# Nanobody variants against a RelE/StbE family toxin

The target was a type II toxin-antitoxin system mRNA interferase toxin of the RelE/StbE family, from Methanomicrobiales.

Target sequence: MTKIEIKRDVERYLEKNLSIAEDIIDKIKKCLGEYLFVNINSCNKHELKGNCKGFWRLHVPHDHVVIYVIEGAEPNRYAAVLKIMTEKKYHNWLKSC

Starting nanobody, numbered sequentially along the chain: QVQLVESGGALVQPGGSLRLSCAASGRTSSISSIRWYRQAPGKEREWVAEIDLTLELMLYEDSVKGRFTISRDDARNTVYLQMNSLKPEDTAVYYCAAHVKSRGRGTYYWGQGTQVTVSS

Modelled complex:
Amino acid sequence: MTKIEIKRDVERYLEKNLSIAEDIIDKIKKCLGEYLFVNINSCNKHELKGNCKGFWRLHVPHDHVVIYVIEGAEPNRYAAVLKIMTEKKYHNWLKSC
Amino acid sequence: QVQLVESGGALVQPGGSLRLSCAASGRTSSISSIRWYRQAPGKEREWVAEIDLTLELMLYEDSVKGRFTISRDDARNTVYLQMNSLKPEDTAVYYCAAHVKSRGRGTYYWGQGTQVTVSS
């Protein structure tokens, strides 16, 4: 499994939303750990456009989205998860891209 | 099946330290996370801290941040809760719980608890 970094804002969000956190963590592990560089149908991942190019989004359970970047150097590239938000907030956030 | 045994609970003075242990046995490779809970007399059980064993992600309840540290020893199948700067309000029975997830279903296995008393 590829390393995954979870930034402090995401840690805090999970700490305050424990009832949904385990499902979200499981999706992050699968899609950003096991399948970071492989597209699989269950891991709806997409690189953002415009001013947000270089950021990626992954849909996670409970109508949430995580925003991540690829960091590190070959052969040790990994995902750094920077933000988590509801899908509604994500669509509003996208307007600034 | 997973069994958990907590140990290390004791009577300590305010400002003291304790290290609790949560020793796991049985099908320990199926454990995805270990949580610590505590229950004071007449109160509901509350979450204290958690470690995700794959990500090594450590999460803490606000009142214990900076004072408590969760860690693990994979060789001994044991998770620790290091408790520093203990206060009377930390007095409780402390439980560890293992989250086991199989085929999309999660189950919690609980230990029997260990008493921590912080008193002058």

Every structure and binding change I describe was predicted by computation, and none was measured.

## Step 1: L55E, L57K and L59Y

If I had to sum up L55E, L57K and L59Y, the prediction was far worse. These leucines in the binder's CDR2 had rested against the target: L55 on I4 and K29, L57 on I6 and E11, and L59 on E11 and E15. The variant had no reliable pose. Charge and bulk probably spoiled a hydrophobic patch, though I couldn't blame any one mutation.

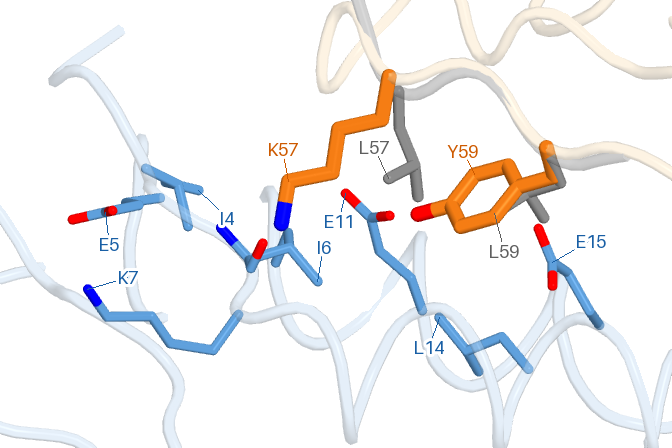
L59Y and L57K overlaid on the earlier pose, with old side chains gray, new ones orange and target residues, including I6, E11 and E15, blue. These views use one predicted model apiece and draw its polar contacts as dashes; only those that persist from model to model count as bonds in the text.

## Step 2: R35K, M58K and G106R

R35K, M58K and G106R greatly improved predicted binding and were carried forward. In CDR1, K35 kept the salt bridge to target E22, while position 58 still only grazed the target. In CDR3, where glycine had made no lasting contact, R106 lay against target E22 and D23 and formed salt bridges with D23 and D26. That charge pairing was my likeliest explanation, although the mutations came together.

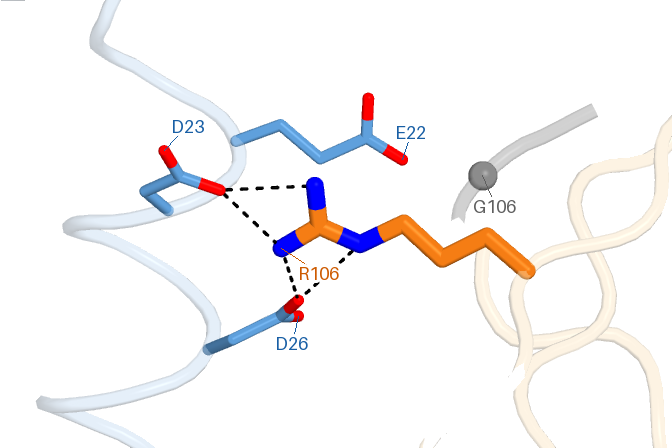
G106R with target E22, D23 and D26.

## Step 3: D52S and L59V

Grafting D52S and L59V onto the best design so far sharply loosened its predicted grip. In CDR2, D52 had paired with target K29, and L59 had leaned on target E11 and E15. With a charge removed and a hydrophobic side chain shortened, no convincing complex emerged.

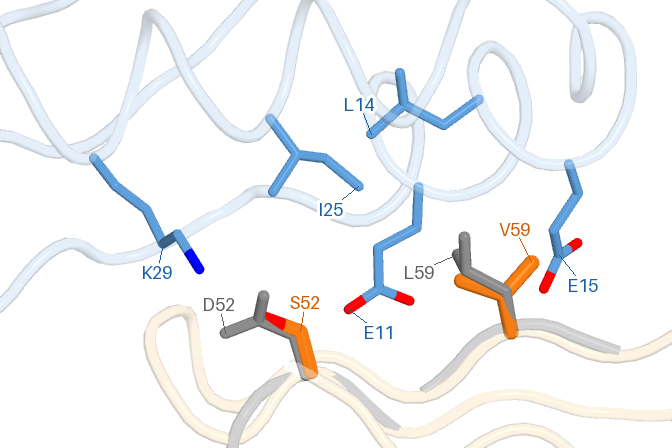
L59V and D52S overlaid on the earlier pose, with target E11, E15 and K29.

## Step 4: K101L

Introducing K101L brought a decline in predicted binding. This CDR3 lysine had both pressed against target D26 and formed a salt bridge with it, and leucine kept only the packing. Binder R106 picked up a bridge to target E22, apparently too little to compensate.

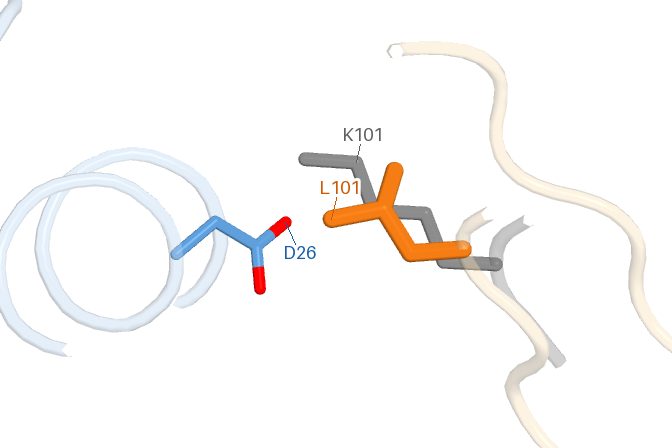
K101L beside target D26.

## Step 5: T54F and R106L

For T54F with R106L, predicted binding was lower. In CDR2, F54 added target I4 to threonine's contacts with M1 and K29. But L106 gave up the salt bridges to target D23 and D26 and merely brushed E22, while binder L57 and L59 lost some packing. I suspected the missing charge, without being able to clear the phenylalanine.

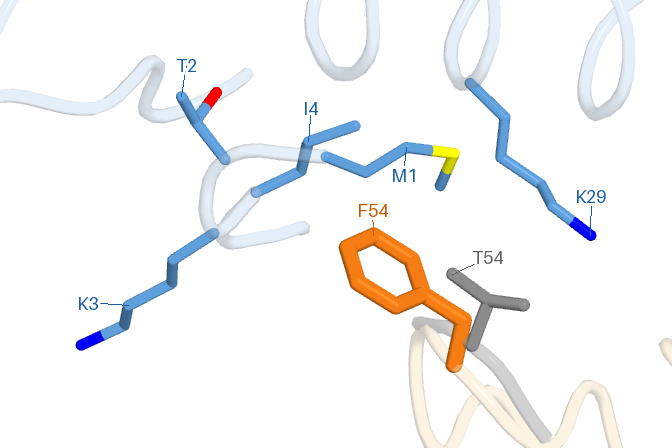
T54F with target M1, I4 and K29.

## Step 6: E56G and Y108N

The bottom line on E56G and Y108N was improved predicted binding, and both were kept. Position 56 in CDR2 had no stable target contact before or after, and N108 in CDR3 lost the tyrosine's hydrogen bond to target E22. The contacts didn't explain this gain.

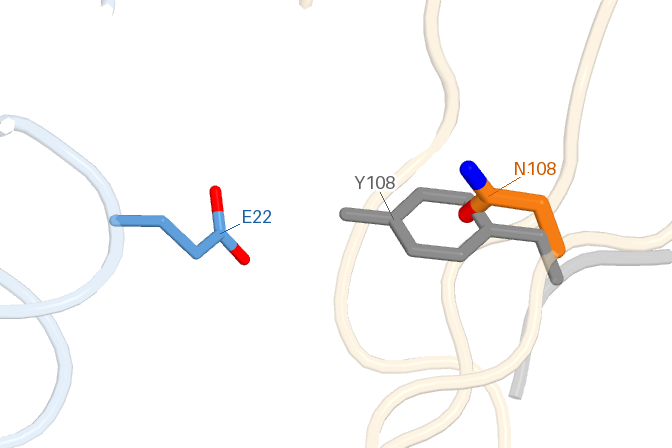
Y108N with target E22.

## Step 7: D52S

My summary of D52S on its own: predicted to be much worse. The aspartate had nestled against target K29 and paired with its charge, and with serine the nanobody couldn't be placed with confidence. That suggested the salt bridge was an anchor, one that a small neutral hydroxyl couldn't replace.

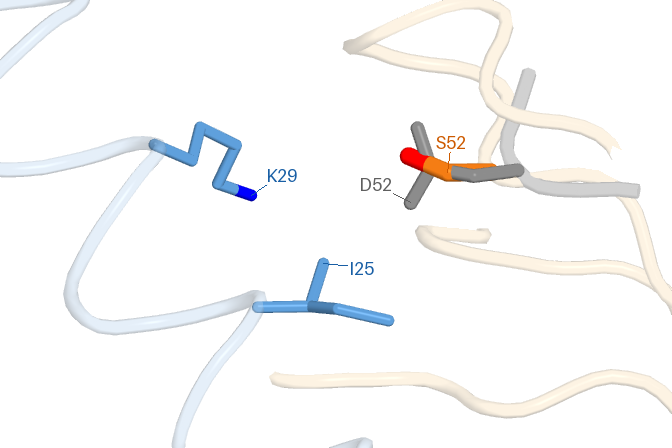
D52S overlaid on the earlier pose, with target I25 and K29.

## Step 8: T54D, L57T and K101I

T54D, L57T and K101I severely weakened modelled binding. D54 kept its packing and even added a salt bridge to target K29. However, the smaller T57 no longer reached target I25, and I101 traded the bridge to target D26 for a glancing touch. Those losses may have outweighed the new charge pair.

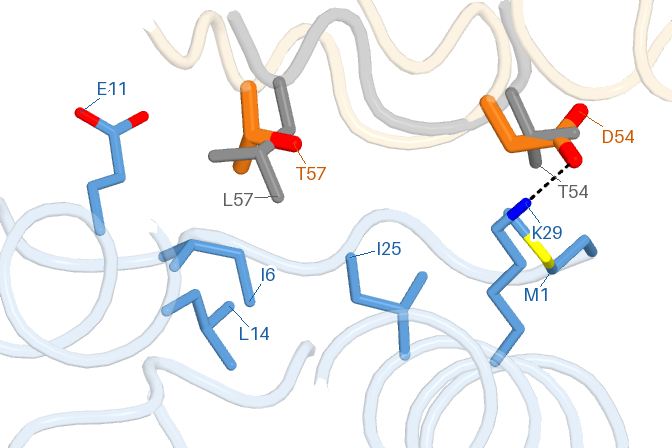
L57T and T54D with target M1, I6, E11, I25 and K29.

## Step 9: S32L

Adding S32L to the best design so far loosened its computed hold. This CDR1 serine had only skimmed target E22 and K29. Leucine found no lasting contact, and binder K101 lost its packing against target D26, so the cost may have been indirect.

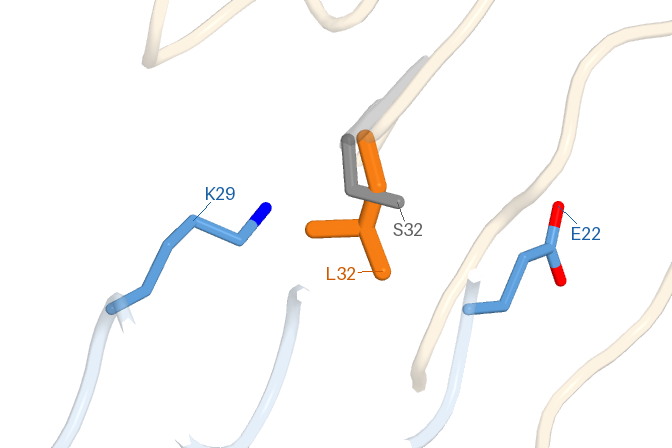
S32L with target E22 and K29.

## Step 10: S32N

With S32N, what we got was no real shift in predicted binding. Asparagine turned the serine's faint contact with target K29 into a hydrogen bond, but it wasn't carried forward. At an interface's edge, such a bond may do little more than replace one with water.

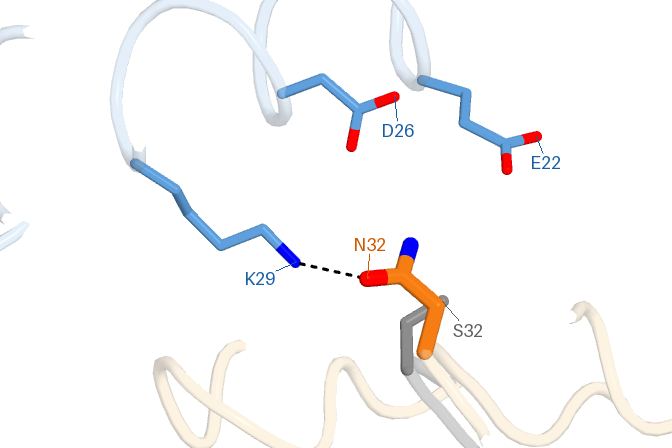
S32N with target E22, D26 and K29.

## Step 11: L57W and L59N

For L57W with L59N, expected binding was far lower. L57 had sat against target I6, E11 and I25, and L59 against target E11, L14 and E15. The variant gave no trustworthy pose. Tryptophan may have been too large for this surface, asparagine too polar, or both.

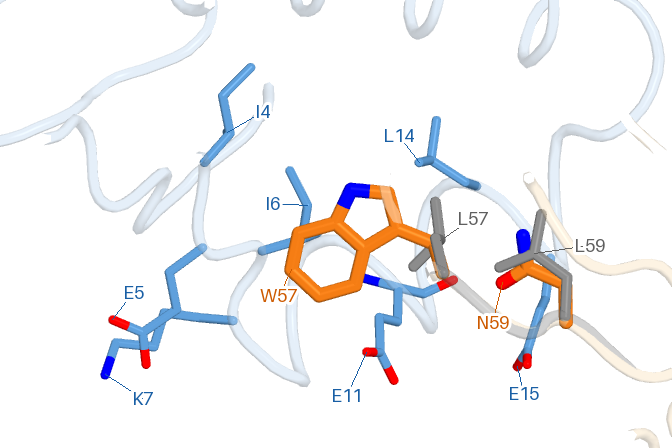
L57W and L59N overlaid on the earlier pose, with target I6, E11, L14 and E15.

## Step 12: L59I

The bottom line on L59I was much poorer predicted binding. Isoleucine held on to target E15 but lost E11 and L14. It matches leucine in size and is similarly greasy, but branches closer to the backbone, so I inferred that shape mattered against this target helix.

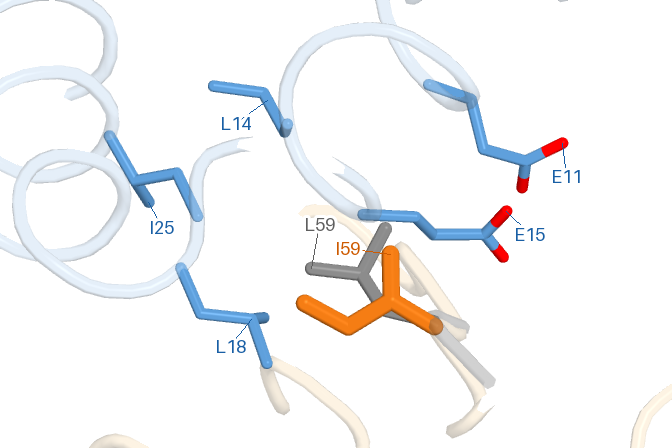
L59I with target E11, L14 and E15.

## Step 13: L57I

If I had to put the prediction for L57I in a word, it'd be worse. Isoleucine still met target I6, E11 and I25, but contacts shifted elsewhere. Among the gains, binder K58 made a backbone hydrogen bond to target E11. Meanwhile, binder K35 lost its bridge to target E22, and binder L59 came off target E11. The altered branching perhaps changed how the nanobody sat.

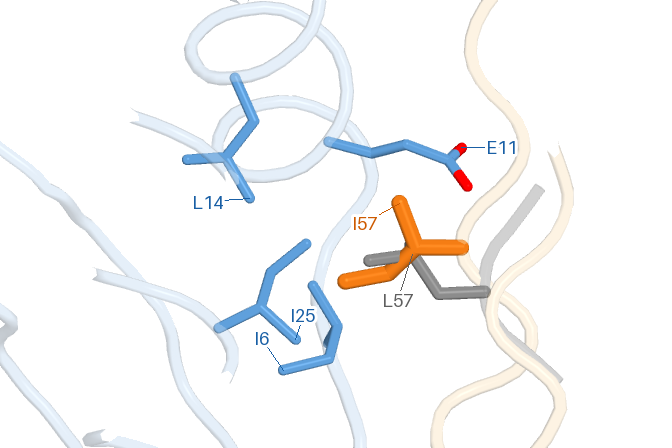
L57I with target I6, E11 and I25.

## Step 14: H99S

H99S improved predicted binding and joined the best design so far. In CDR3, serine preserved the histidine's hydrogen bond to target E22, and binder S33 gained one to the same glutamate. The smaller side chain plausibly left room for polar groups to gather around that carboxylate.

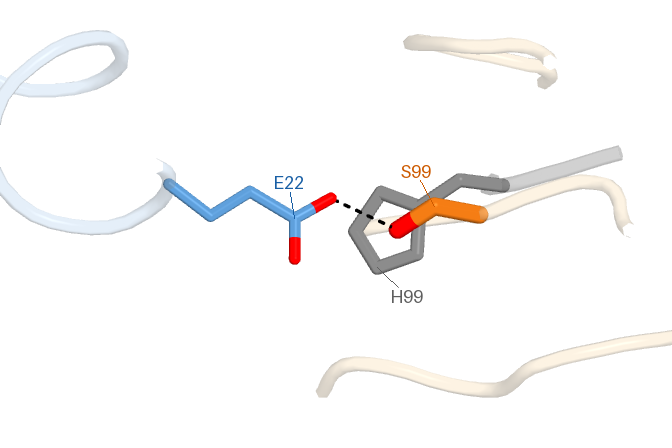
H99S beside target E22.

## Step 15: K58H and S99Y

Grafting K58H and S99Y onto that design weakened its predicted grip. H58 made backbone hydrogen bonds to target E11 and R12, where lysine had hardly made contact. Y99 lay against target E22 and moved its hydrogen bond to D26. But target E22 lost its bond from binder S33 and its packing with R106. Crowding by tyrosine seemed possible, though it wasn't tested alone.

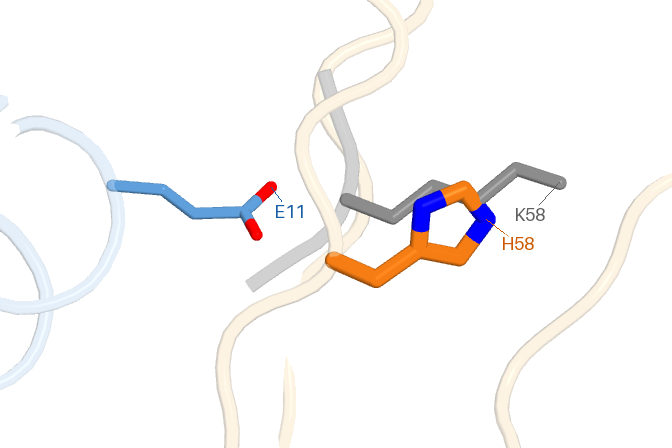
K58H beside target E11.

## Step 16: R106K

Introducing R106K gave a drop in computed binding. Lysine kept the salt bridges to target E22, D23 and D26, while binder S33 lost its hydrogen bond to E22. Charge alone apparently wasn't the whole story; arginine's broad guanidinium group may have fitted this acidic cluster better.

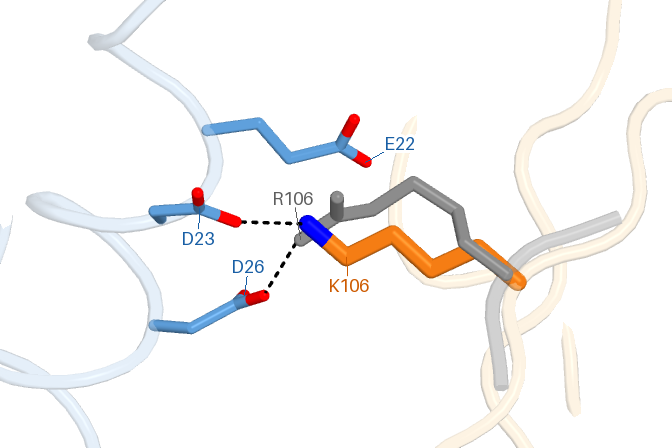
R106K with target E22, D23 and D26.

## Step 17: L57Q, L59Y and S99L

For L57Q, L59Y and S99L together, predicted binding was much lower, with no dependable pose. The mutations replaced the leucines that had covered target I6, E11, E15 and I25, and removed the hydroxyl bonded to target E22. Any of these could have contributed.

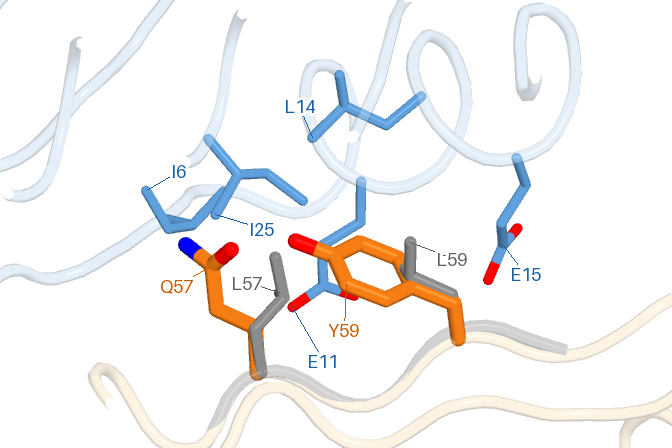
L57Q and L59Y overlaid on the earlier pose, with target I6, E11, E15 and I25.

## Step 18: S32Q

The bottom line on S32Q was that predicted binding was essentially unaffected, so serine stayed. Glutamine formed a hydrogen bond to target K29, which serine had only grazed, while binder S33 lost its bond to target E22. As with asparagine, an extra polar contact here brought no clear benefit.

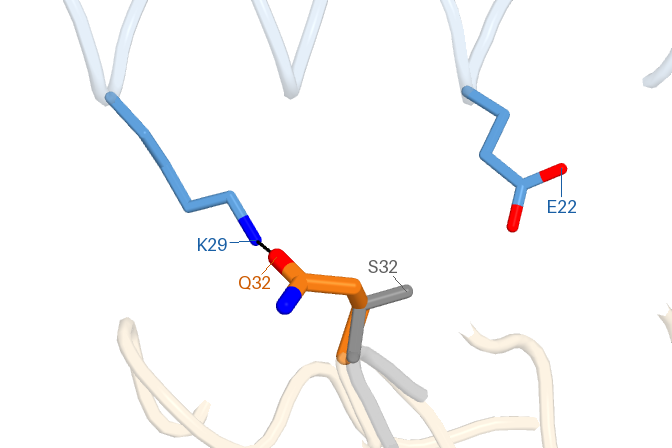
S32Q with target E22 and K29.

## Step 19: T54E, L59N and R106N

To sum up T54E, L59N and R106N, the prediction was far worse. T54 had touched target M1 and K29, L59 had lain along target E11 and E15, and R106 had bridged the target's acidic cluster. The variant's placement was uncertain, plausibly because hydrophobic packing and charge pairing were disturbed together.

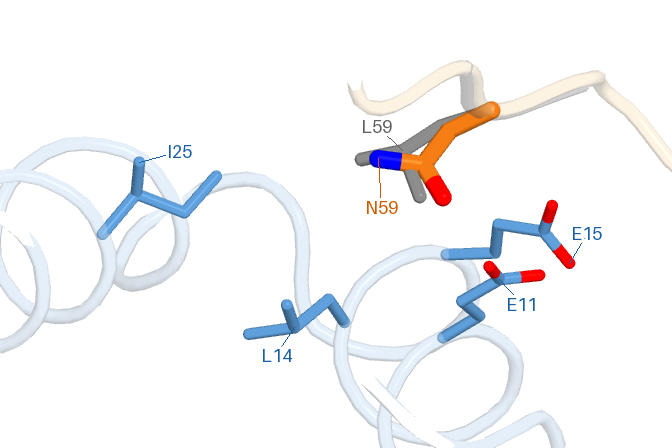
L59N overlaid on the earlier pose, with target E11, L14 and E15.

## The resulting design and what the predictions favored

The best design overall came from step 14 and carried R35K, E56G, M58K, H99S, G106R and Y108N. It was predicted to bind far better than the start, with a confidently modelled interface.

Final sequence: QVQLVESGGALVQPGGSLRLSCAASGRTSSISSIKWYRQAPGKEREWVAEIDLTLGLKLYEDSVKGRFTISRDDARNTVYLQMNSLKPEDTAVYYCAASVKSRGRRTNYWGQGTQVTVSS

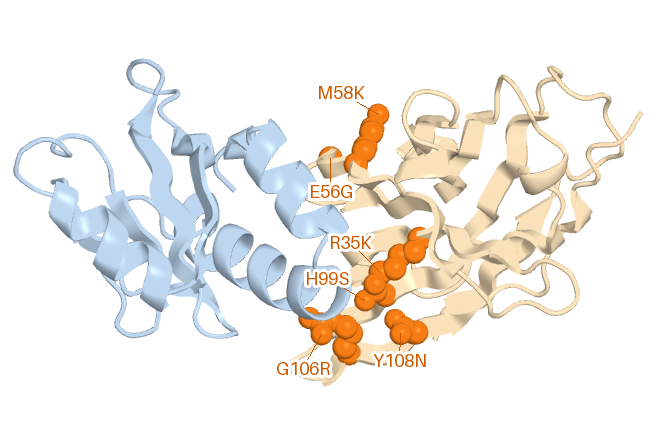
The whole final complex, with the target pale blue, the binder pale orange and side chains that differ from the start as orange spheres.

So what did this target want? In CDR2, the predictions favored leucines at 57 and 59, facing target I6, E11, E15 and I25, where even isoleucine fell short. They also favored aspartate at 52, paired with target K29. Binder T54 and L55 extended the packing to target M1 and I4, though neither was changed alone.

Against the target's acidic E22, D23 and D26, they favored positive charge, with lysine at binder position 101 and arginine over lysine at 106. A small hydrogen-bonding serine suited position 99, joining binder S33 and K35 around target E22.

The changes to avoid, on these predictions, were reshaping L57 or L59, neutralizing D52, K101 or R106, and putting leucine at 32, where polar side chains were tolerated.